# Minibinder mutants against a polymerase beta nucleotidyltransferase domain

The target is a polymerase beta nucleotidyltransferase domain-containing protein from the Patescibacteria group.

Target sequence: MTDINQIVKNLKKYKPEKIILFGSHAWGKPNASSDVDILVVKKSKLSRRIRTAQAEKFLGALPYPVDVFVYTPGEIERRKELGDFFINLILKKGQVIYERR

Starting binder sequence: MNPLERKLDRQIRKAGKKAYKYAKKGDANRTMKYLKKMVSVLDAMPELPGSAAFIRESATKVRNYALEAKALVPELQ

This is the structural model for those sequences.
């Protein structure tokens, strides 16, 4: 059983600015094999690859697959301005499940 | 194109063709699966000297596959 609260609990330790649920668990019809799709907004000077590895470590071992993407606030703004399909879809139809105050 | 770039290009093309295949079938879940795979490959590309053109071309290719899939799958619009 997918547990969004556990995902947020684990990822809060990474100290992200925002966590957005997208894909079938946010706007579709998930099935038992559907990945839980997460976009993490994190201030960082590290590469996207390293940020993703960090987030995966904090997520830990969960009984369901989680697919995580980690972007900085600056990367998100640039991608919005460029009309990036992926970022714009997530921002339009995704569900914010955590936001730092 | 060096051997690493050829491998990454094959991964993008293979995933893009699958995204289109499942988009034609109206399978939004599998379409998104393969769109995400292409984005993951693009996001993981090392920024090495001499790779700028390959990265730019790969980003264009991913965008074109995504636009084709988006046109066929209402859930992605």
């Amino acid at each position: 059983m997918t547990d969004i609260n556990q995902i947020v609990k684990n990822l809060k330790k990474y100290k992200p600015e925002k966590i957005i649920l997208f894909g079938s668990h946010a706007w579709g019809k998930p099935n038992a094999s559907s990945d839980v799709d997460i976009l993490v907004v994190k201030k960082s000077k590290l590469s996207r690859r390293i940020r993703t590895a960090q987030a995966e470590k904090f997520l830990g071992a969960l009984p369901y697959p989680v697919d995580v993407f980690v972007y900085t606030p600056g990367e998100i703004e640039r991608r919005k301005e460029l009309g990036d399909f992926f970022i714009n879809l997530i921002l339009k139809k995704g569900q914010v499940i955590y936001e730092r105050r | 194109m060096n051997p690493l770039e050829r491998k990454l290009d094959r991964q993008i093309r293979k995933a893009g063709k699958k995204a289109y295949k499942y988009a034609k079938k109206g399978d939004a879940n599998r379409t998104m699966k393969y769109l995400k795979k292409m984005v993951s490959v693009l996001d993981a590309m090392p920024e090495l000297p001499g790779s700028a053109a390959f990265i730019r071309e790969s980003a264009t290719k991913v965008r074109n596959y995504a636009l084709e899939a988006k046109a066929l799958v209402p859930e992605l619009q």

All structures and binding changes here are computed predictions, not measurements.

## 1. Mutant K36R

Is predicted binding gained or reduced with K36R in the starting binder, our first baseline?

Result: Reduced. K36, on binder helix 2, forms salt bridges with target D35, D37 and D67 and lies against F69. The mutant has no reliable bound structure to inspect, but since arginine is also positive, charge alone seems insufficient here.

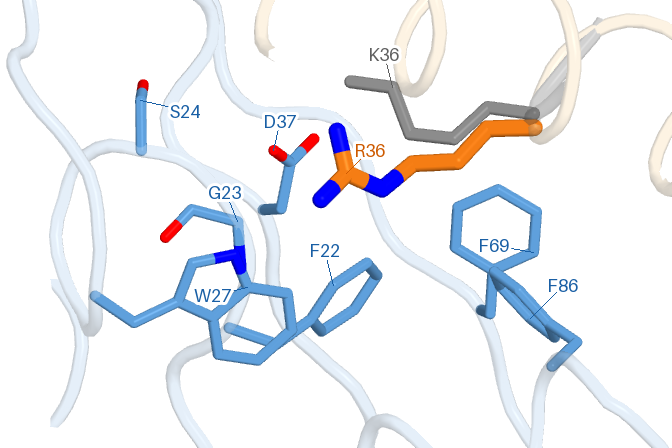
K36R overlaid on the baseline pose, with the old side chain gray, the new one orange, and target residues including D37 and F69 blue. Only one of the repeated predictions is pictured each time, with dashes for its possible hydrogen bonds; a bond that most other predictions lack is treated as absent in the text.

## 2. Mutant L35Y, K70H

Which label fits the predicted effect of L35Y with K70H: beneficial, detrimental, or neutral?

Result: Detrimental. Binder L35 on helix 2 and K70 on helix 3 both rest against target F85. Two new rings might crowd it, but the mutant's placement is uncertain, and neither edit can be blamed individually.

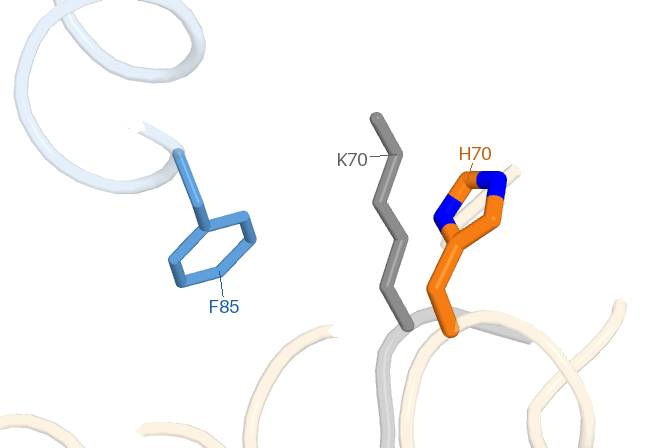
K70H overlaid on the baseline pose, with target F85.

## 3. Mutant N29T

Suppose N29T were present. Would the design be expected to bind more poorly?

Result: Yes, poorer binding is expected. Binder N29, on helix 2, hydrogen-bonds to the backbone of target K29. Branched threonine may fit this spot less well, though no dependable pose confirms that.

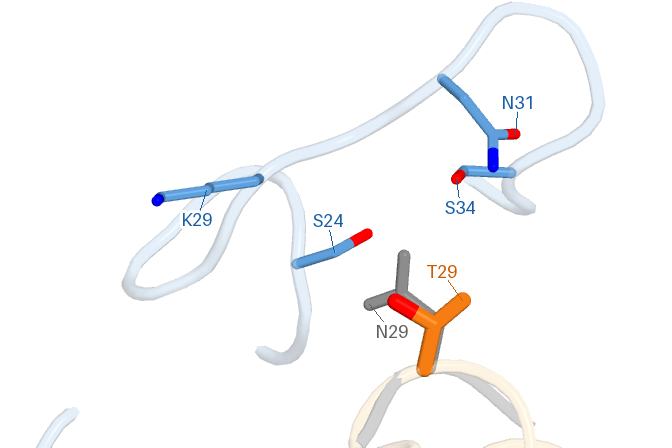
N29T overlaid on the baseline pose, with target K29, N31 and S34.

## 4. Mutant A44D

Is A44D predicted to harm binding?

Result: No, it is predicted to be neutral, and the baseline stays. On binder helix 2, alanine only grazes target R49, and aspartate only grazes R48. Binder D43 gains a backbone hydrogen bond to target R48, while binder N29 loses its bond to target K29, suggesting that this bond is not indispensable.

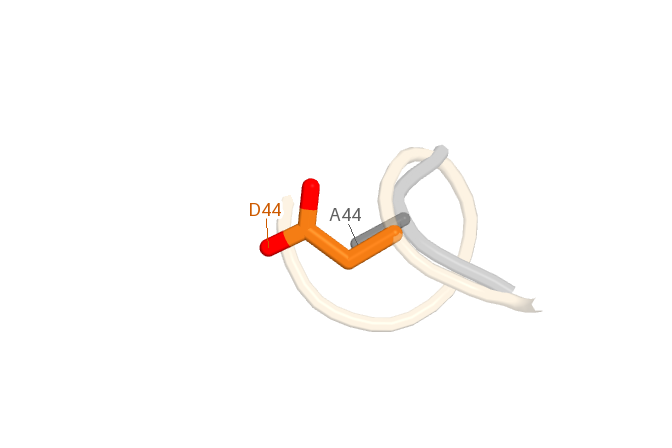
A44D with the old binder overlaid on the new pose, and no target residue near enough to draw.

## 5. Mutant K36D

Does K36D reduce the binder's computed affinity for the target?

Result: Yes, computed affinity falls. Although the mutant cannot be placed reliably, the likely cause is electrostatic: aspartate gives up lysine's salt bridges and would bring negative charge toward target D35, D37 and D67.

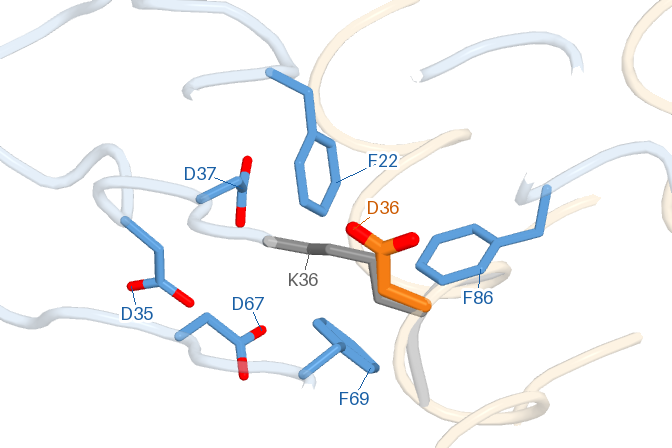
K36D overlaid on the baseline pose, with target D35, D37 and D67.

## 6. Mutant A71K

Is modelled binding gained or reduced with A71K?

Result: Reduced. Binder A71, on helix 3, has no consistent contact with the target, and the mutant's bound position is uncertain. The contacts do not explain this loss.

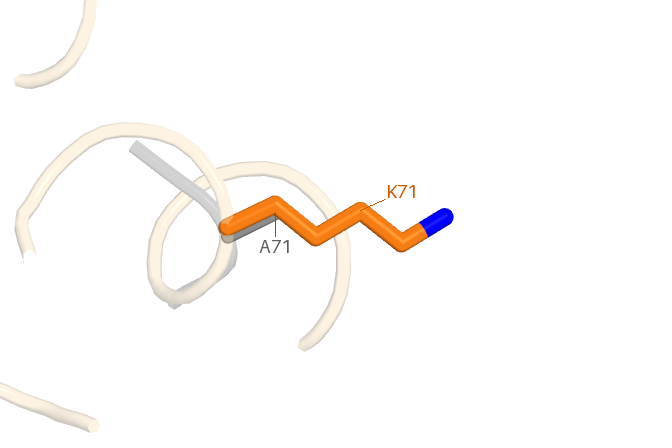
A71K overlaid on the baseline pose, with no target residue near enough to draw.

## 7. Mutant D43I

Is D43I predicted to be beneficial, detrimental, or neutral?

Result: Detrimental. Binder D43, on helix 2, sits against target R48, forms a salt bridge with it and hydrogen-bonds to target Y71. No trustworthy pose emerges for the mutant, but isoleucine's side chain can make neither polar interaction, which probably accounts for the loss.

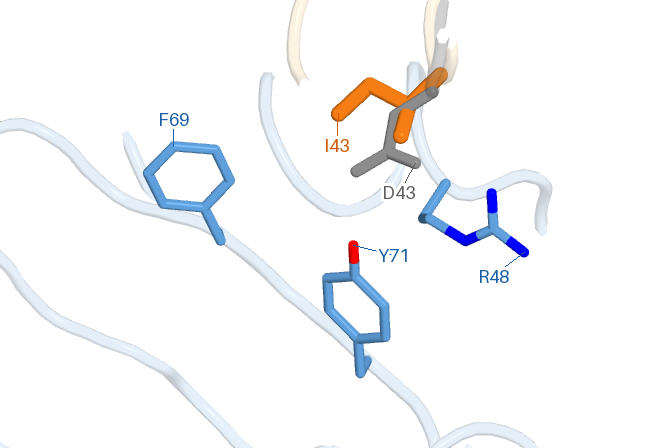
D43I overlaid on the baseline pose, with target R48, F69 and Y71.

## 8. Mutant D43W

With D43W in place, would this be a poorer binder in the predictions?

Result: Yes, a poorer one. The pose is again uncertain. Like isoleucine, tryptophan lacks the charge to pair with target R48, so hydrophobic bulk appears to be no substitute for the carboxylate.

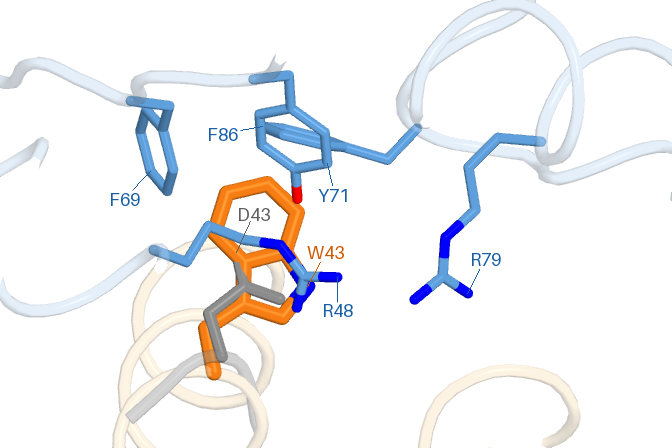
D43W overlaid on the baseline pose, with target R48, Y71 and R79.

## 9. Mutant M32F

Is M32F expected to be harmful to binding?

Result: No, a large benefit is predicted. Binder M32, on helix 2, touches target L89, whereas phenylalanine also reaches F22, G23, W27 and F86. Its broad, rigid ring probably fills this aromatic patch better than flexible methionine. Binder K36 also settles against target D67. This mutant becomes the baseline.

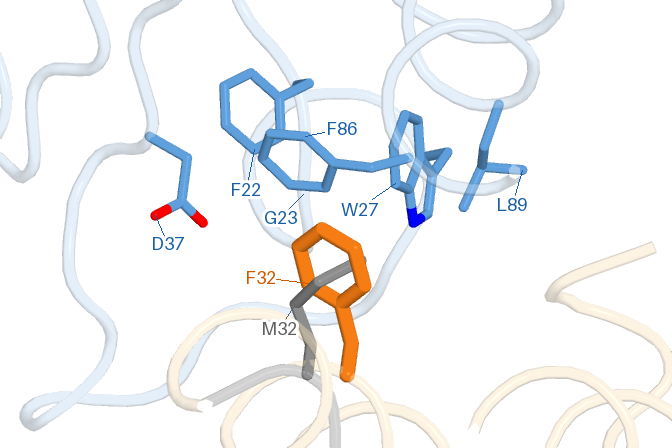
M32F with target F22, G23, W27, F86 and L89.

## 10. Mutant S40H

Does S40H lower predicted affinity?

Result: No, it raises it. Binder S40, on helix 2, only brushes target F69. Histidine hydrogen-bonds to target D67 and lies against both D67 and F69, so a polar ring seems to suit this meeting of acidic and aromatic surfaces. S40H joins the baseline.

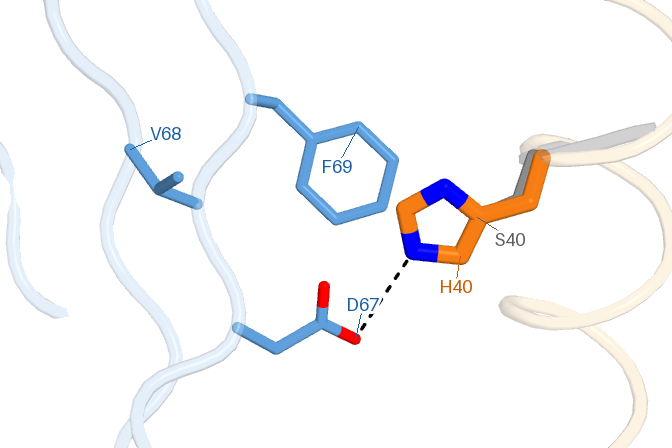
S40H with target D67, V68 and F69.

## 11. Mutant K70M

Is computed binding gained or reduced with K70M?

Result: Gained. In the current baseline, binder K70 makes no lasting target contact. Methionine rests on target F85, plausibly because an uncharged chain is easier to bury against a phenyl ring. Binder L76 also comes into contact with target W27. K70M is carried forward.

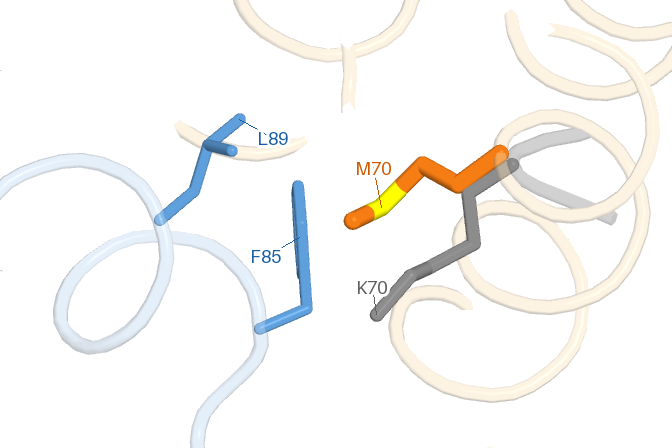
K70M with target F85 and L89.

## 12. Mutant N29F

Which prediction fits N29F: beneficial, detrimental, or neutral?

Result: Strongly detrimental, so the edit is dropped. Phenylalanine's side chain cannot reproduce asparagine's hydrogen bond to the target K29 backbone, and the mutant has no reliable pose. Together with N29T, this suggests that asparagine's shape matters as well as its polarity.

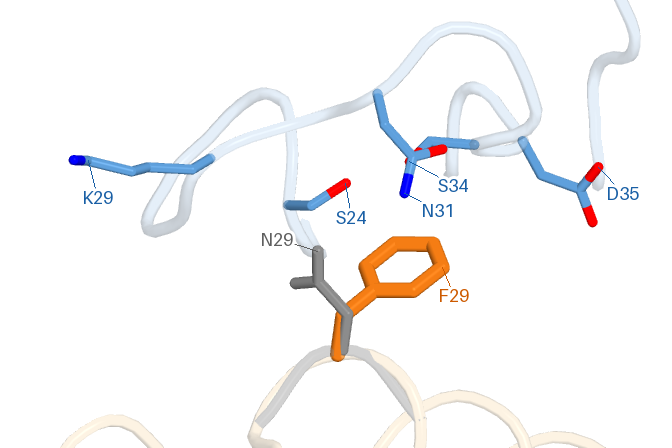
N29F overlaid on the baseline pose, with target K29, N31 and S34.

## 13. Mutant G50V, R63N

Suppose G50V and R63N were both present. Would predicted binding be poorer?

Result: No, it would be better. Binder R63, on helix 3, scarcely reaches target G83, while asparagine hydrogen-bonds to the backbones of G83 and F85 and leans on F85. Binder loop position 50 has no regular target contact before or after.

Elsewhere, binder E47 gains a hydrogen bond to target S47 and a salt bridge with R49. Binder M70 reaches target L89, and binder F32 loses contact with target F86. Asparagine's short amide looks well suited to the exposed backbone, but valine could contribute by reshaping its loop, so credit belongs to the pair. Both enter the baseline.

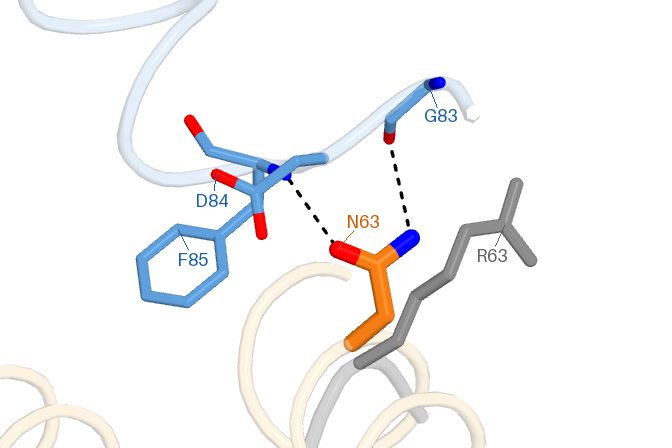
R63N with target G83, D84 and F85.

## 14. Mutant A66E

Is A66E likely to harm modelled binding?

Result: Yes, severely, and alanine stays. Binder A66, on helix 3, sits against target F85. Glutamate keeps that contact but brings its negative charge close to target D84, where repulsion is likely. Despite some new packing elsewhere, binder V39 loses contact with target F85, and binder N63 loses its hydrogen bond to target G83.

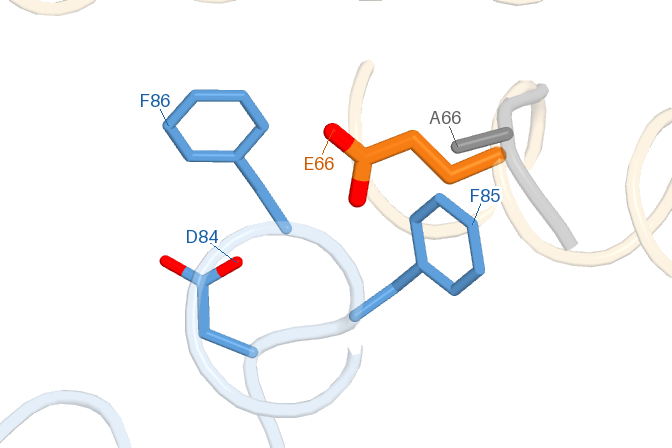
A66E with target D84, F85 and F86.

## 15. Mutant L35M, S51D

Do L35M and S51D together reduce expected affinity?

Result: No, they leave it about as is, and neither is kept. Methionine at binder position 35 meets target F85 as leucine does, and binder loop position 51 has no persistent target contact either way. Binder L67 newly touches target F85, without evident benefit.

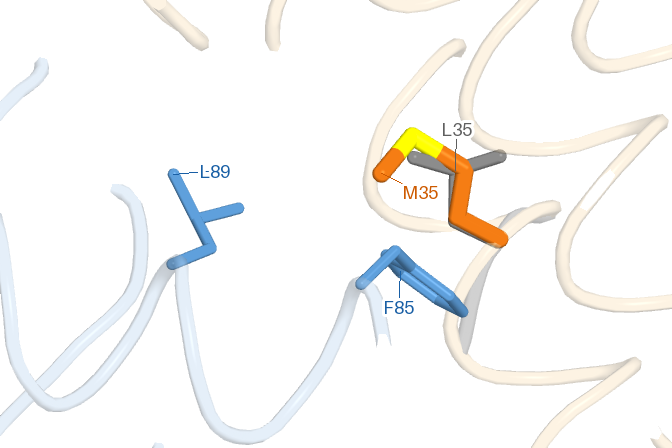
L35M with target F85 and L89.

## 16. Mutant K36R, L76I

Is predicted binding gained or reduced with K36R plus L76I?

Result: Reduced, so the baseline stands. Binder R36 keeps the salt bridges to target D35, D37 and D67 but loses lysine's contact with F69. In the binder's terminal loop, I76 touches target W27 as leucine does. Mutant 1 makes arginine the likelier cause, though isoleucine may contribute.

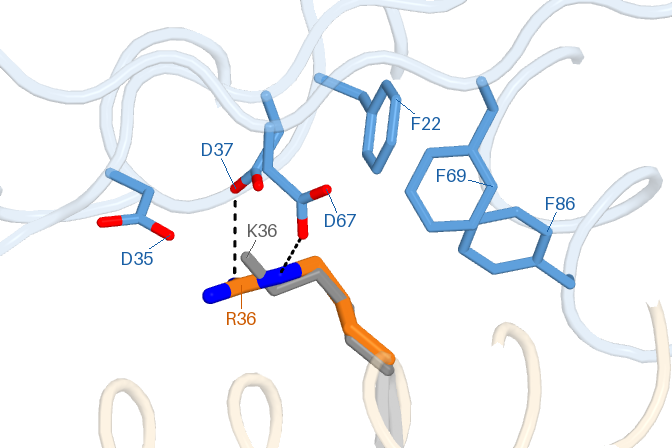
K36R with target D35, D37, D67 and F69.

## 17. Mutant E47D

Is the computed effect of E47D beneficial, detrimental, or neutral?

Result: Neutral, and glutamate stays. At this position on binder helix 2, the shorter aspartate loses the hydrogen bond to target S47 and the packing against R49, yet keeps the R49 salt bridge. Charge may matter more than length here.

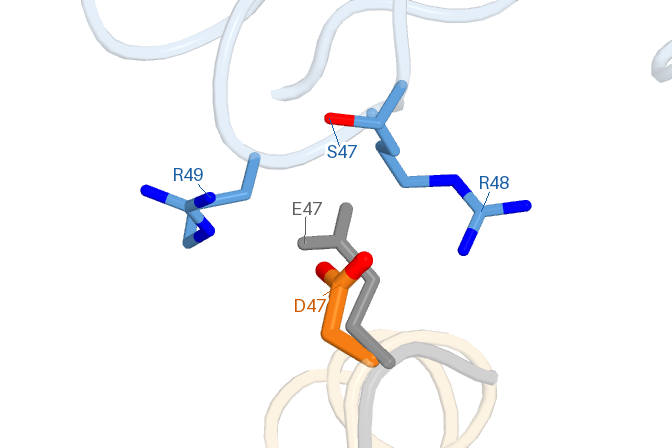
E47D with target S47, R48 and R49.

## 18. Mutant L76F

Suppose L76F were present. Would the design be modelled as a poorer binder?

Result: No, about as good as before, and leucine stays. Binder L76 lies against target W27, and phenylalanine touches both W27 and L89. The added contact brings no clear predicted gain.

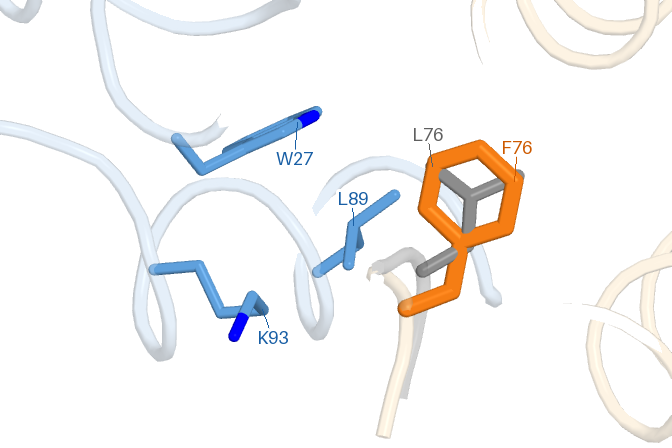
L76F with target W27, L89 and K93.

## The best design and what the target favors

The best design is mutant 13, which carries M32F, S40H, G50V, R63N and K70M. It is predicted to bind far better than the start, with a confidently modelled interface.

Final sequence: MNPLERKLDRQIRKAGKKAYKYAKKGDANRTFKYLKKMVHVLDAMPELPVSAAFIRESATKVNNYALEAMALVPELQ

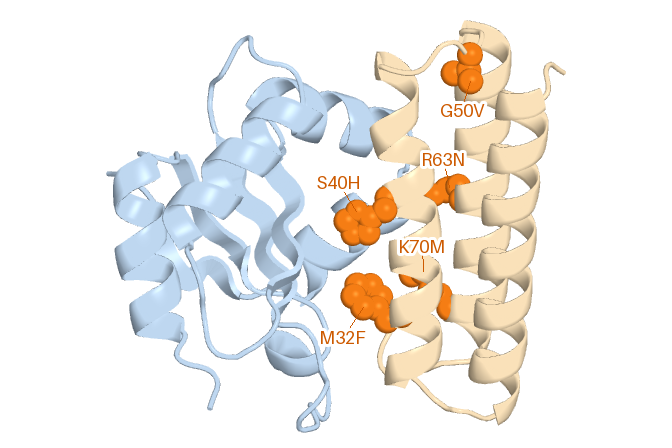
The final complex, with the target pale blue, the binder pale orange, and side chains that differ from the start as orange spheres.

On binder helix 2, the predictions favor an aromatic ring at 32 against target F22, W27 and L89, lysine at 36 among target D35, D37 and D67, and histidine at 40 beside target D67 and F69. They also favor asparagine at binder position 29 for the target K29 backbone, and aspartate at 43 for target R48 and Y71. Either acidic residue serves at binder position 47, facing target R49.

Around target F85, the favored binder has nonpolar side chains at 35 and 39, alanine at 66 and methionine at 70. Binder N63 adds hydrogen bonds to the target backbone, though it is tested only alongside V50. The binder's tail rests leucine or phenylalanine at 76 on target W27, and its backbone hydrogen-bonds to target K92 and K93.

The predictions argue against giving the binder negative charge at 36 or 66, near the target's aspartates. They also disfavor arginine at 36, hydrophobic replacements at 43, threonine or phenylalanine at 29, lysine at 71, and the pairing of L35Y with K70H.